Antibody variants against Yersinia YscG

The target is YscG, a type 3 secretion chaperone from Yersinia enterocolitica: MKYKLNVLLAEIALIGTGNHCHEEANCIAEWLHLKGEEEAVQLIQLSSLMNRGDYASALQQGNKSTYPDLEPWLALCEYRLGLGNALESRLNRLATSQDPRIQTFVNGMKEQLKT

The starting binder is an antibody Fv: VH: EVQLVESGGGLVQPGGSLRLSCAASGFTLSKFSMNWVRQAPGKGLEWVGEIFDHGPGTTTHYAESVKGRFTISRDDSKNSLYLQMNSLKTEDTAVYYCARLRFFAGYSYSDDYRMAPWGQGTTVTVSS VL: DIVMTQTPLSLSVTPGQPASISCKSSQSLLLNGVDKALNWVLQKPGQSPQRLIYEVSNRDSGVPDRFSGSGSGTDFTLKISRVEAEDVGVYYCMQTLSLPTFGQGTKLEIK

This is the structural model for those sequences.
């Protein structure tokens, strides 16, 4: 079985951000940046900021990107910050996604918000 | 009829432990960030920590003054929030409140999302 | 952490006179060009805190229109156009842009 090194390092960095290893995760993100893996860099940085409670910086940084896989993380930031109008706008836009993972996320978040 | 009711306060010696409870009614506690806030006698409000749902798991954040000593948890079956306080110090003496500090505004959300309820508080005294 | 600094820390006001409380944050509370993370909380004597103003300027239900909030960026103000006896208590600004933090509180008393 083969893993691409970049995918494995990104997964390790994400685990690190959930376990207070932010400096180590950032070192991996810097290396991934040199390799052109910018979506992984953004996800690691978003995860690090969110796990430190800085949802505003995570949202501001993530909104500068166009990576579709970051959208659930940005919606979560809006949810945690209480940005109801921004969250509603994002969920409505994502509701037309063809990605089943995005659809599952949108449906779950909308169900949680209905009640 | 949204309500938060704290309990479990009392007198404890330095180095001791105490567990506070917060029972929520009128809303589902797990849908919102929940916070502990404390107020030392004659002092202002100090945020203690918060608990969120987050993707595959639960996320907690703590004030630096309590990190490593206090743990926030939740029991969804009882719609209750907890604060486990260990290695208590005299400076932890305060009234402890549970509260919703984050909320939503907008036409599409029920009035429950705009609410920011506070409990009545429970008193913790850490004294020799 | 975002530090919230209130001035003054104490006010003594003759009934019917205006009052003004300043709150300054250590960093901008703007998010996407909109200030939404600033709230005002009132703790009346012997009571739990209660939200008074949310999202800078919106009065909570039941809050009289003599209360107004304003501000942007790092500078925010709560004004009471004519103070009444029921307005006594401690007023806190609070931000939720990041880990929630409170100002030191401003105690309002009647002369």
């Amino acid at each position: 079985m083969k893993y691409k090194l970049n995918v494995l390092l990104a997964e390790i960095a994400l685990i690190g951000t959930g376990n207070h290893c932010h400096e180590e995760a950032n070192c991996i993100a810097e290396w991934l940046h040199l390799k052109g893996e910018e979506e992984a860099v953004q996800l690691i940085q978003l995860s690090s900021l969110m796990n430190r409670g800085d949802y505003a910086s995570a949202l501001q940084q993530g909104n500068k990107s166009t990576y579709p896989d970051l959208e659930p993380w940005l919606a979560l930031c809006e949810y945690r910050l209480g940005l109801g109008n921004a969250l509603e706008s994002r969920l409505n836009r994502l509701a037309t996604s063809q990605d089943p993972r995005i659809q599952t996320f949108v449906n779950g978040m909308k169900e949680q918000l209905k009640t | 009829e949204v309500q938060l009711v704290e309990s479990g306060g009392g007198l404890v010696q330095p180095g001791g432990s105490l567990r506070l409870s917060c029972a929520a009614s009128g809303f589902t506690l797990s849908k919102f960030s929940m916070n502990w806030v404390r107020q030392a006698p004659g002092k202002g409000l100090e945020w203690v920590g918060e608990i969120f749902d987050h993707g595959p798991g639960t996320t907690t954040h703590y004030a630096e003054s309590v990190k490593g000593r206090f743990t926030i948890s939740r029991d969804d079956s009882k719609n209750s929030l907890y604060l486990q306080m260990n290695s208590l110090k005299t400076e932890d003496t305060a009234v402890y409140y549970c509260a919703r500090l984050r909320f939503f505004a907008g036409y599409s959300y029920s009035d429950d999302y705009r609410m920011a309820p506070w409990g009545q508080g429970t008193t913790v005294t850490v004294s020799s | 952490d975002i530090v919230m600094t209130q001035t003054p820390l104490s006010l003594s006001v003759t009934p019917g006179q205006p009052a003004s409380i300043s709150c300054k944050s250590s960093q901008s509370l703007l998010l996407n060009g909109v200030d939404k993370a600033l709230n005002w909380v009132l703790q009346k004597p012997g009571q739990s805190p209660q939200r008074l103003i949310y999202e800078v300027s919106n009065r909570d239900s039941g809050v009289p229109d003599r209360f107004s909030g304003s501000g942007s960026g790092t500078d925010f103000t709560l004004k009471i156009s004519r103070v009444e006896a029921e307005d006594v208590g401690v007023y806190y600004c609070m931000q939720t842009l990041s880990l929630p933090t409170f100002g030191q509180g401003t105690k309002l008393e009647i002369k």

Numbering is sequential along each chain. Binder residues are marked heavy or light, and unmarked residues are the target's. The site is largely helical: the heavy chain meets Y55, the stretch from L76 to E88 and the tail from Q112 to T115, while the light chain lies over G53, A56 and L83. Every structure and outcome here is a computer prediction rather than a laboratory measurement.

1. What happens with heavy T59S in CDR-H2 and heavy R102D in CDR-H3? The threonine grazes Y55 and R80, and the arginine grazes R80. Result: The ranking is about level, so the start remains the current lead. The aspartate and heavy E50 form salt bridges with R80, but heavy H61 loses its hydrogen bond to Y55. Gains and losses may cancel.

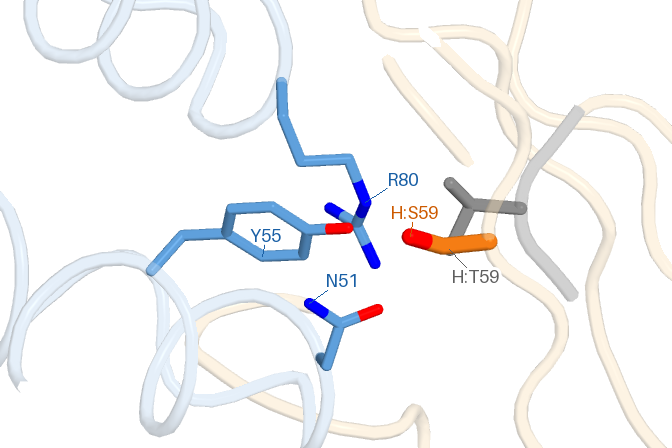
Heavy T59S near N51, Y55 and R80, with the old side chain gray, the new one orange and target residues blue. Throughout, dashed lines are the polar contacts of just the one model drawn; the discussion ignores those that don't recur across predictions.

2. How do two acids, heavy K31D and heavy Y109D, fare? The CDR-H1 lysine residue hydrogen-bonds to Y79 and T115, while the CDR-H3 tyrosine bonds to the G84 backbone and rests on L113. Result: The pair ranks worse and is dropped. No reliable pose emerges, so contacts cannot explain why.

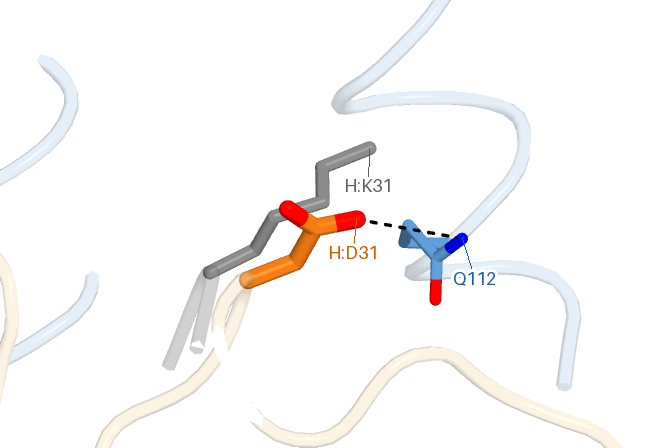
Heavy K31D near Q112, with the old binder overlaid on the new pose.

3. What about heavy S108K with light L99Y? The CDR-H3 serine hydrogen-bonds to E88, and the CDR-L3 leucine lies against G53. Result: This variant ranks worse and is set aside. Its placement is uncertain, so crowding by the larger side chains is only a guess.

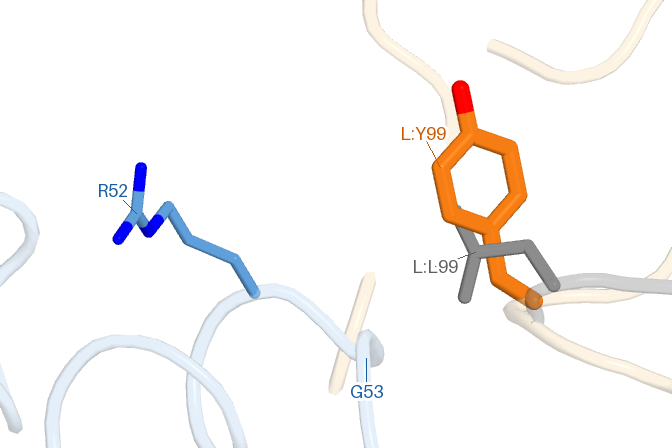
Light L99Y beside R52 and G53.

4. What follows from heavy Y113I and light K36Y? The CDR-H3 tyrosine hydrogen-bonds to the backbones of Q112 and L113; the CDR-L1 lysine has no lasting contact. Result: The design ranks worse, and the start stays. Isoleucine lacks a hydroxyl for hydrogen bonding, but with two changes and no trustworthy pose, the cause is open.

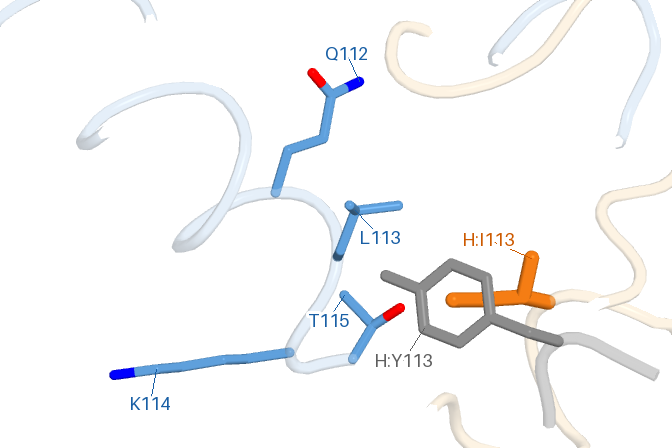
Heavy Y113I beside the tail from Q112 to T115.

5. What does light A37F do alone? This CDR-L1 alanine makes no consistent contact with the target. Result: It ranks far better and becomes the current lead. The ring reaches L81, probably covering a hydrophobic patch that alanine is too short to touch. Heavy E50 also gains a salt bridge with R80.

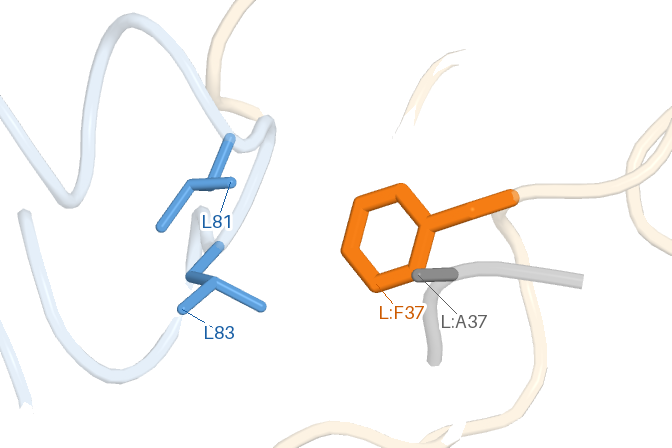
Light A37F beside L81 and L83.

6. Where do heavy K31Q and light L97Y take the design? The lysine now hydrogen-bonds to the backbones of E111 and Q112, and the CDR-L3 leucine touches A56. Result: It ranks worse, and neither change is kept. The glutamine bonds to Y79, Q112 and T115, and the tyrosine still meets A56. Losing the positive charge or the bridge from heavy E50 to R80 may contribute.

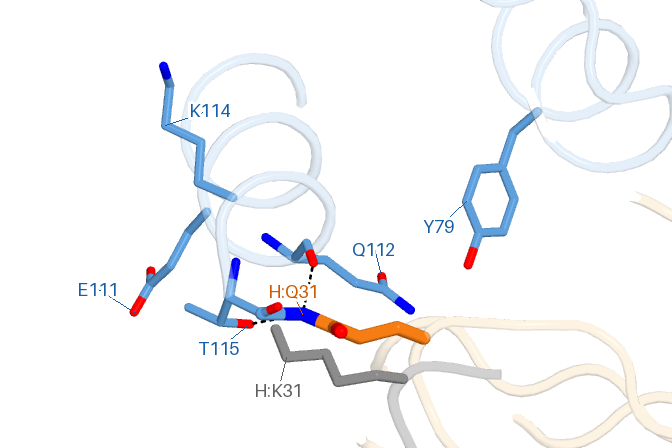
Heavy K31Q with Y79, E111, Q112 and T115.

7. What comes of heavy P56F with heavy A105S? The CDR-H2 proline rests on F105; the CDR-H3 alanine only brushes G82, L83, G84 and L113. Result: The pair ranks better, giving a new current lead. The phenylalanine spreads across L76, Y79, F105, M109 and Q112, and the serine's backbone hydrogen-bonds to those of G82 and G84. Both hydrophobic burial and backbone pairing could help.

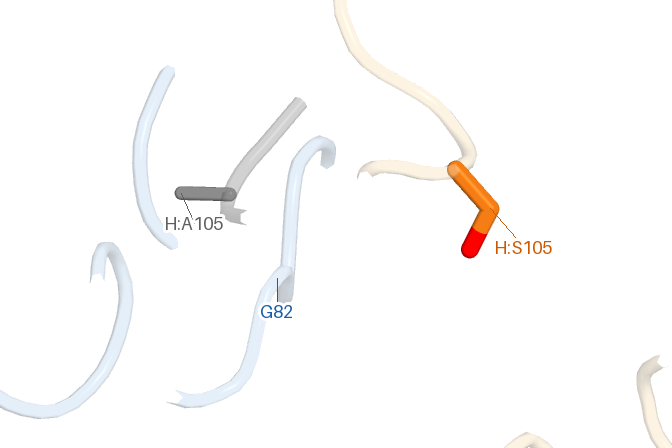
Heavy A105S near G82, with the old binder overlaid on the new pose.

8. How does heavy F56K compare? It replaces the ring lying against L76, Y79, F105, M109 and Q112. Result: The variant ranks far worse, so phenylalanine stays. Of those partners, lysine keeps only F105. A flexible, charged side chain probably suits this largely hydrophobic surface poorly.

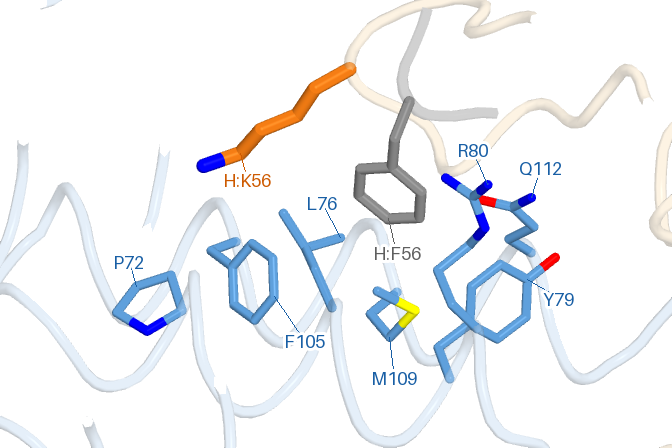
Heavy F56K among L76, Y79, F105, M109 and Q112.

9. What is the effect of heavy F104S? This CDR-H3 ring contacts Y79, G82, G84, L87 and L113. Result: It probably ranks worse and is not kept. Serine merely skims G82, apparently too small to cover the same surface.

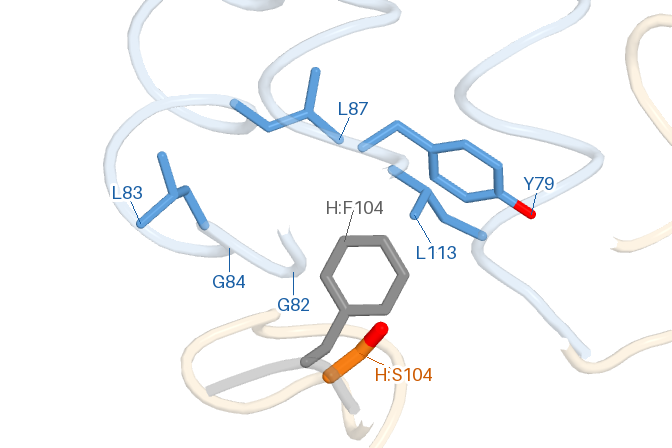
Heavy F104S among Y79, G82, G84, L87 and L113.

10. And heavy F104L with light V34W? The phenylalanine has the contacts just described, and the CDR-L1 valine touches L83. Result: With little difference in rank, the current lead stands. Leucine retains Y79, G82 and G84, while tryptophan reaches L83 and A86. A sizeable aliphatic group may suffice, unless the tryptophan is masking a loss.

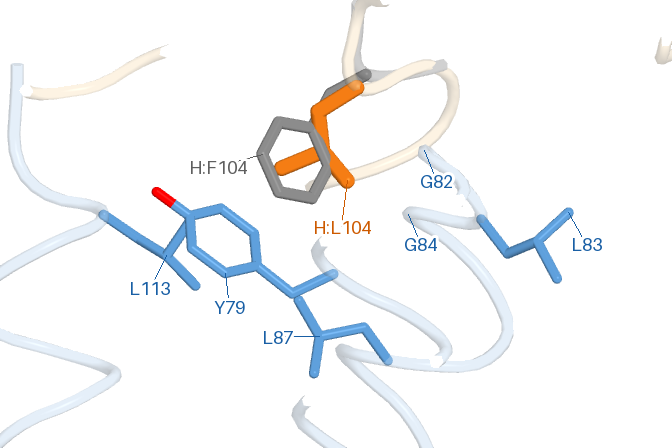
Heavy F104L among Y79, G82, G84, L87 and L113.

11. What does heavy G106P do in CDR-H3? The glycine lightly touches N85. Result: The ranking hardly moves, and glycine stays. Proline makes no lasting contact. Hydrogen bonds to G84 and E88 disappear as contacts with Q112 and T115 form, perhaps an even trade.

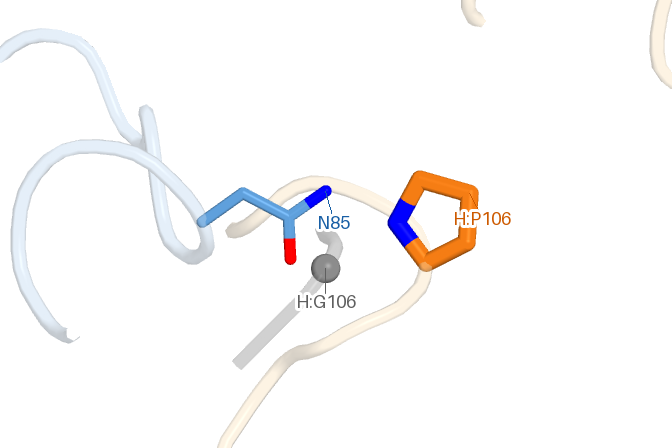
Heavy G106P near N85.

12. How do heavy F52E and heavy Y107K perform? The CDR-H2 ring lies against Y55 and R80; the CDR-H3 tyrosine grazes N85 and E88. Result: They rank about even with the current lead and are left behind. Glutamate keeps both neighbours and hydrogen-bonds to Y55, which may compensate for the ring. The lysine's backbone bonds to N85.

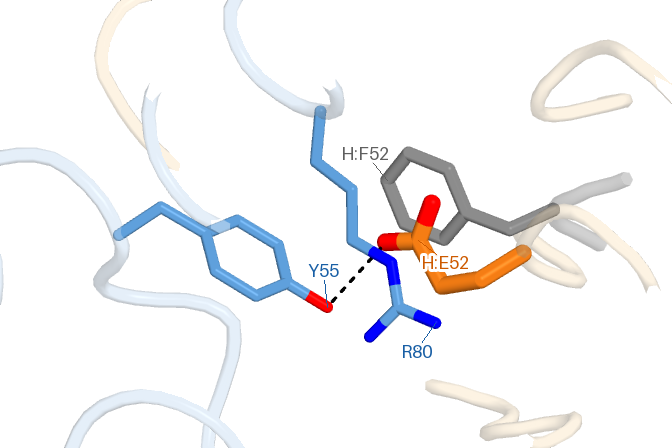
Heavy F52E beside Y55 and R80.

13. What about heavy D53N with heavy F104Y? The CDR-H2 aspartate hydrogen-bonds to Y79 and Q112, and the phenylalanine covers its patch around G82. Result: Again the rank is similar, and the current lead holds. Asparagine has no stable contact, while tyrosine retains Y79, G82 and L113 and bonds to the Y79 backbone. Bulk seems the shared requirement at heavy 104.

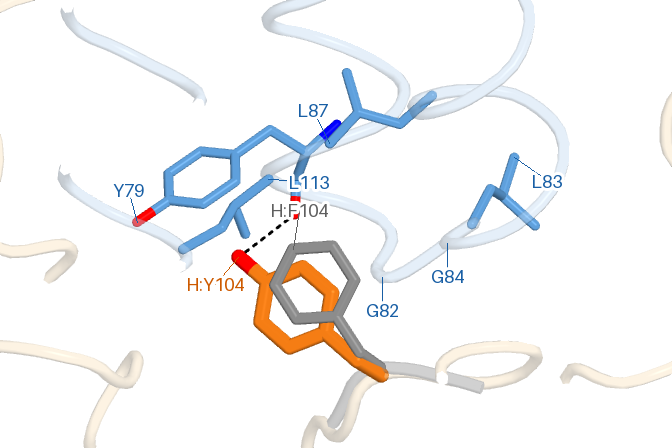
Heavy F104Y among Y79, G82, G84, L87 and L113.

14. What happens with heavy D53F and light K36S? The aspartate bonds to Y79 and Q112, and the lysine now brushes G82 and L83. Result: The combination ranks worse and is discarded. Phenylalanine contacts Q112 instead of both partners, and serine makes no regular contact. The ring may disturb its loop, though the contacts give no clear cause.

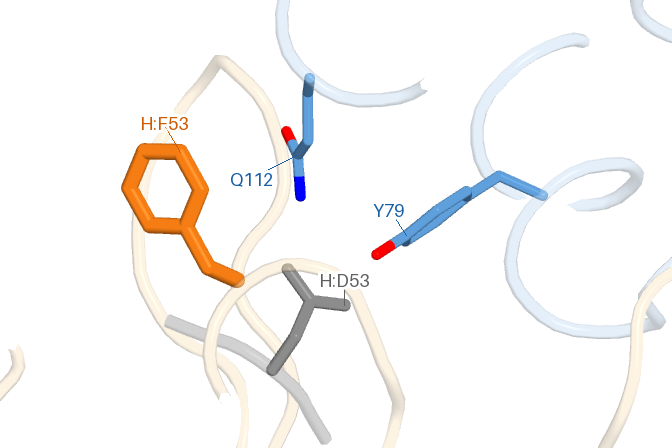
Heavy D53F beside Y79 and Q112.

15. How do heavy D53L and light K36N compare? They replace the same aspartate at Y79 and Q112 and the same lysine near G82 and L83. Result: This is roughly a tie, so the current lead continues. Leucine rests on Y79, and asparagine has no persistent partner. Neither original charge appears essential.

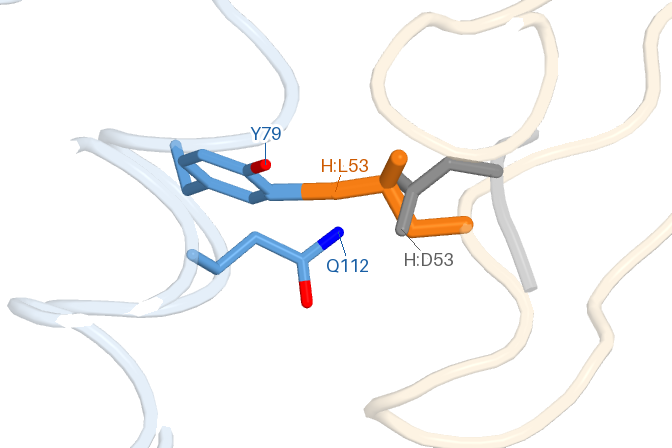
Heavy D53L beside Y79 and Q112.

16. What does heavy G106S bring? The glycine sits at the edge of contact with N85. Result: Serine ranks worse and is not adopted. It only grazes G84 and N85, while heavy S105 loses its bond to G82 and heavy F104 leaves L113. Since proline is tolerated, a shift in the loop seems likelier than a strict need for glycine.

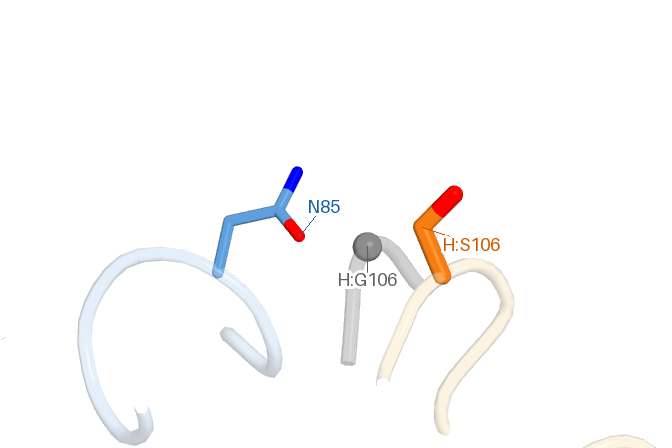
Heavy G106S near N85.

17. What follows from heavy D53K with heavy Y107R? The aspartate bonds to Y79 and Q112, and the tyrosine skims N85 and E88. Result: The pair ranks slightly better and becomes the current lead. The lysine's backbone bonds to Y79 and Q112, and the arginine rests on N85, bonding through its own backbone. Salt bridges from heavy K31 to E111 and heavy E50 to R80 may contribute, but neither change can be credited alone.

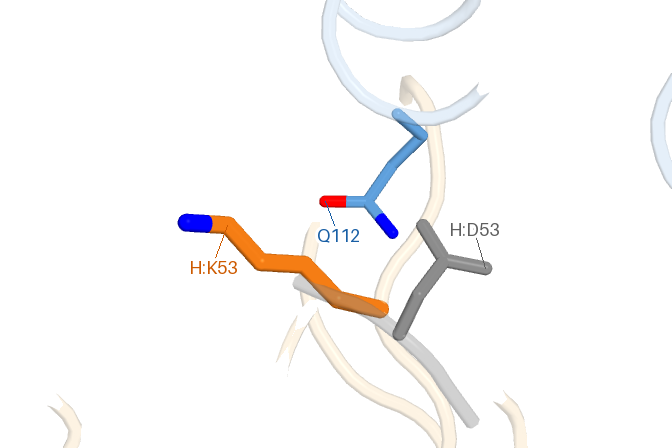
Heavy D53K near Q112, with the old binder overlaid on the new pose.

The best design carries light A37F and heavy D53K, P56F, A105S and Y107R, and ranks far better than the start: VH: EVQLVESGGGLVQPGGSLRLSCAASGFTLSKFSMNWVRQAPGKGLEWVGEIFKHGFGTTTHYAESVKGRFTISRDDSKNSLYLQMNSLKTEDTAVYYCARLRFFSGRSYSDDYRMAPWGQGTTVTVSS VL: DIVMTQTPLSLSVTPGQPASISCKSSQSLLLNGVDKFLNWVLQKPGQSPQRLIYEVSNRDSGVPDRFSGSGSGTDFTLKISRVEAEDVGVYYCMQTLSLPTFGQGTKLEIK

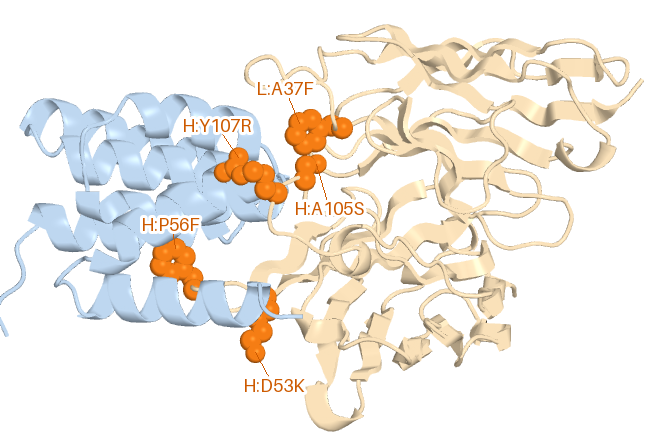
The final complex, with the target pale blue, the binder pale orange and side chains that differ from the start as orange spheres.

So what does YscG want from a binder? The predictions favor large, mostly hydrophobic side chains at three places: phenylalanine at light 37 against L81, phenylalanine at heavy 56 against F105 and its neighbours (finally P72 and W73), and a ring or perhaps leucine at heavy 104 beside Y79 and G82.

Around these, the favored model has polar contacts: heavy S105 pairs with the backbones of G82 and G84, heavy E50 meets R80, and heavy K31 meets E111. Heavy 52, 53 and 107 accept varied chemistry, although the variant with phenylalanine at heavy 53 ranks worse.

The predictions argue against lysine at heavy 56, serine at heavy 106 and probably serine at heavy 104. They also favor keeping heavy K31, S108, Y109 and Y113 and light L97 and L99, though that evidence comes only from paired changes.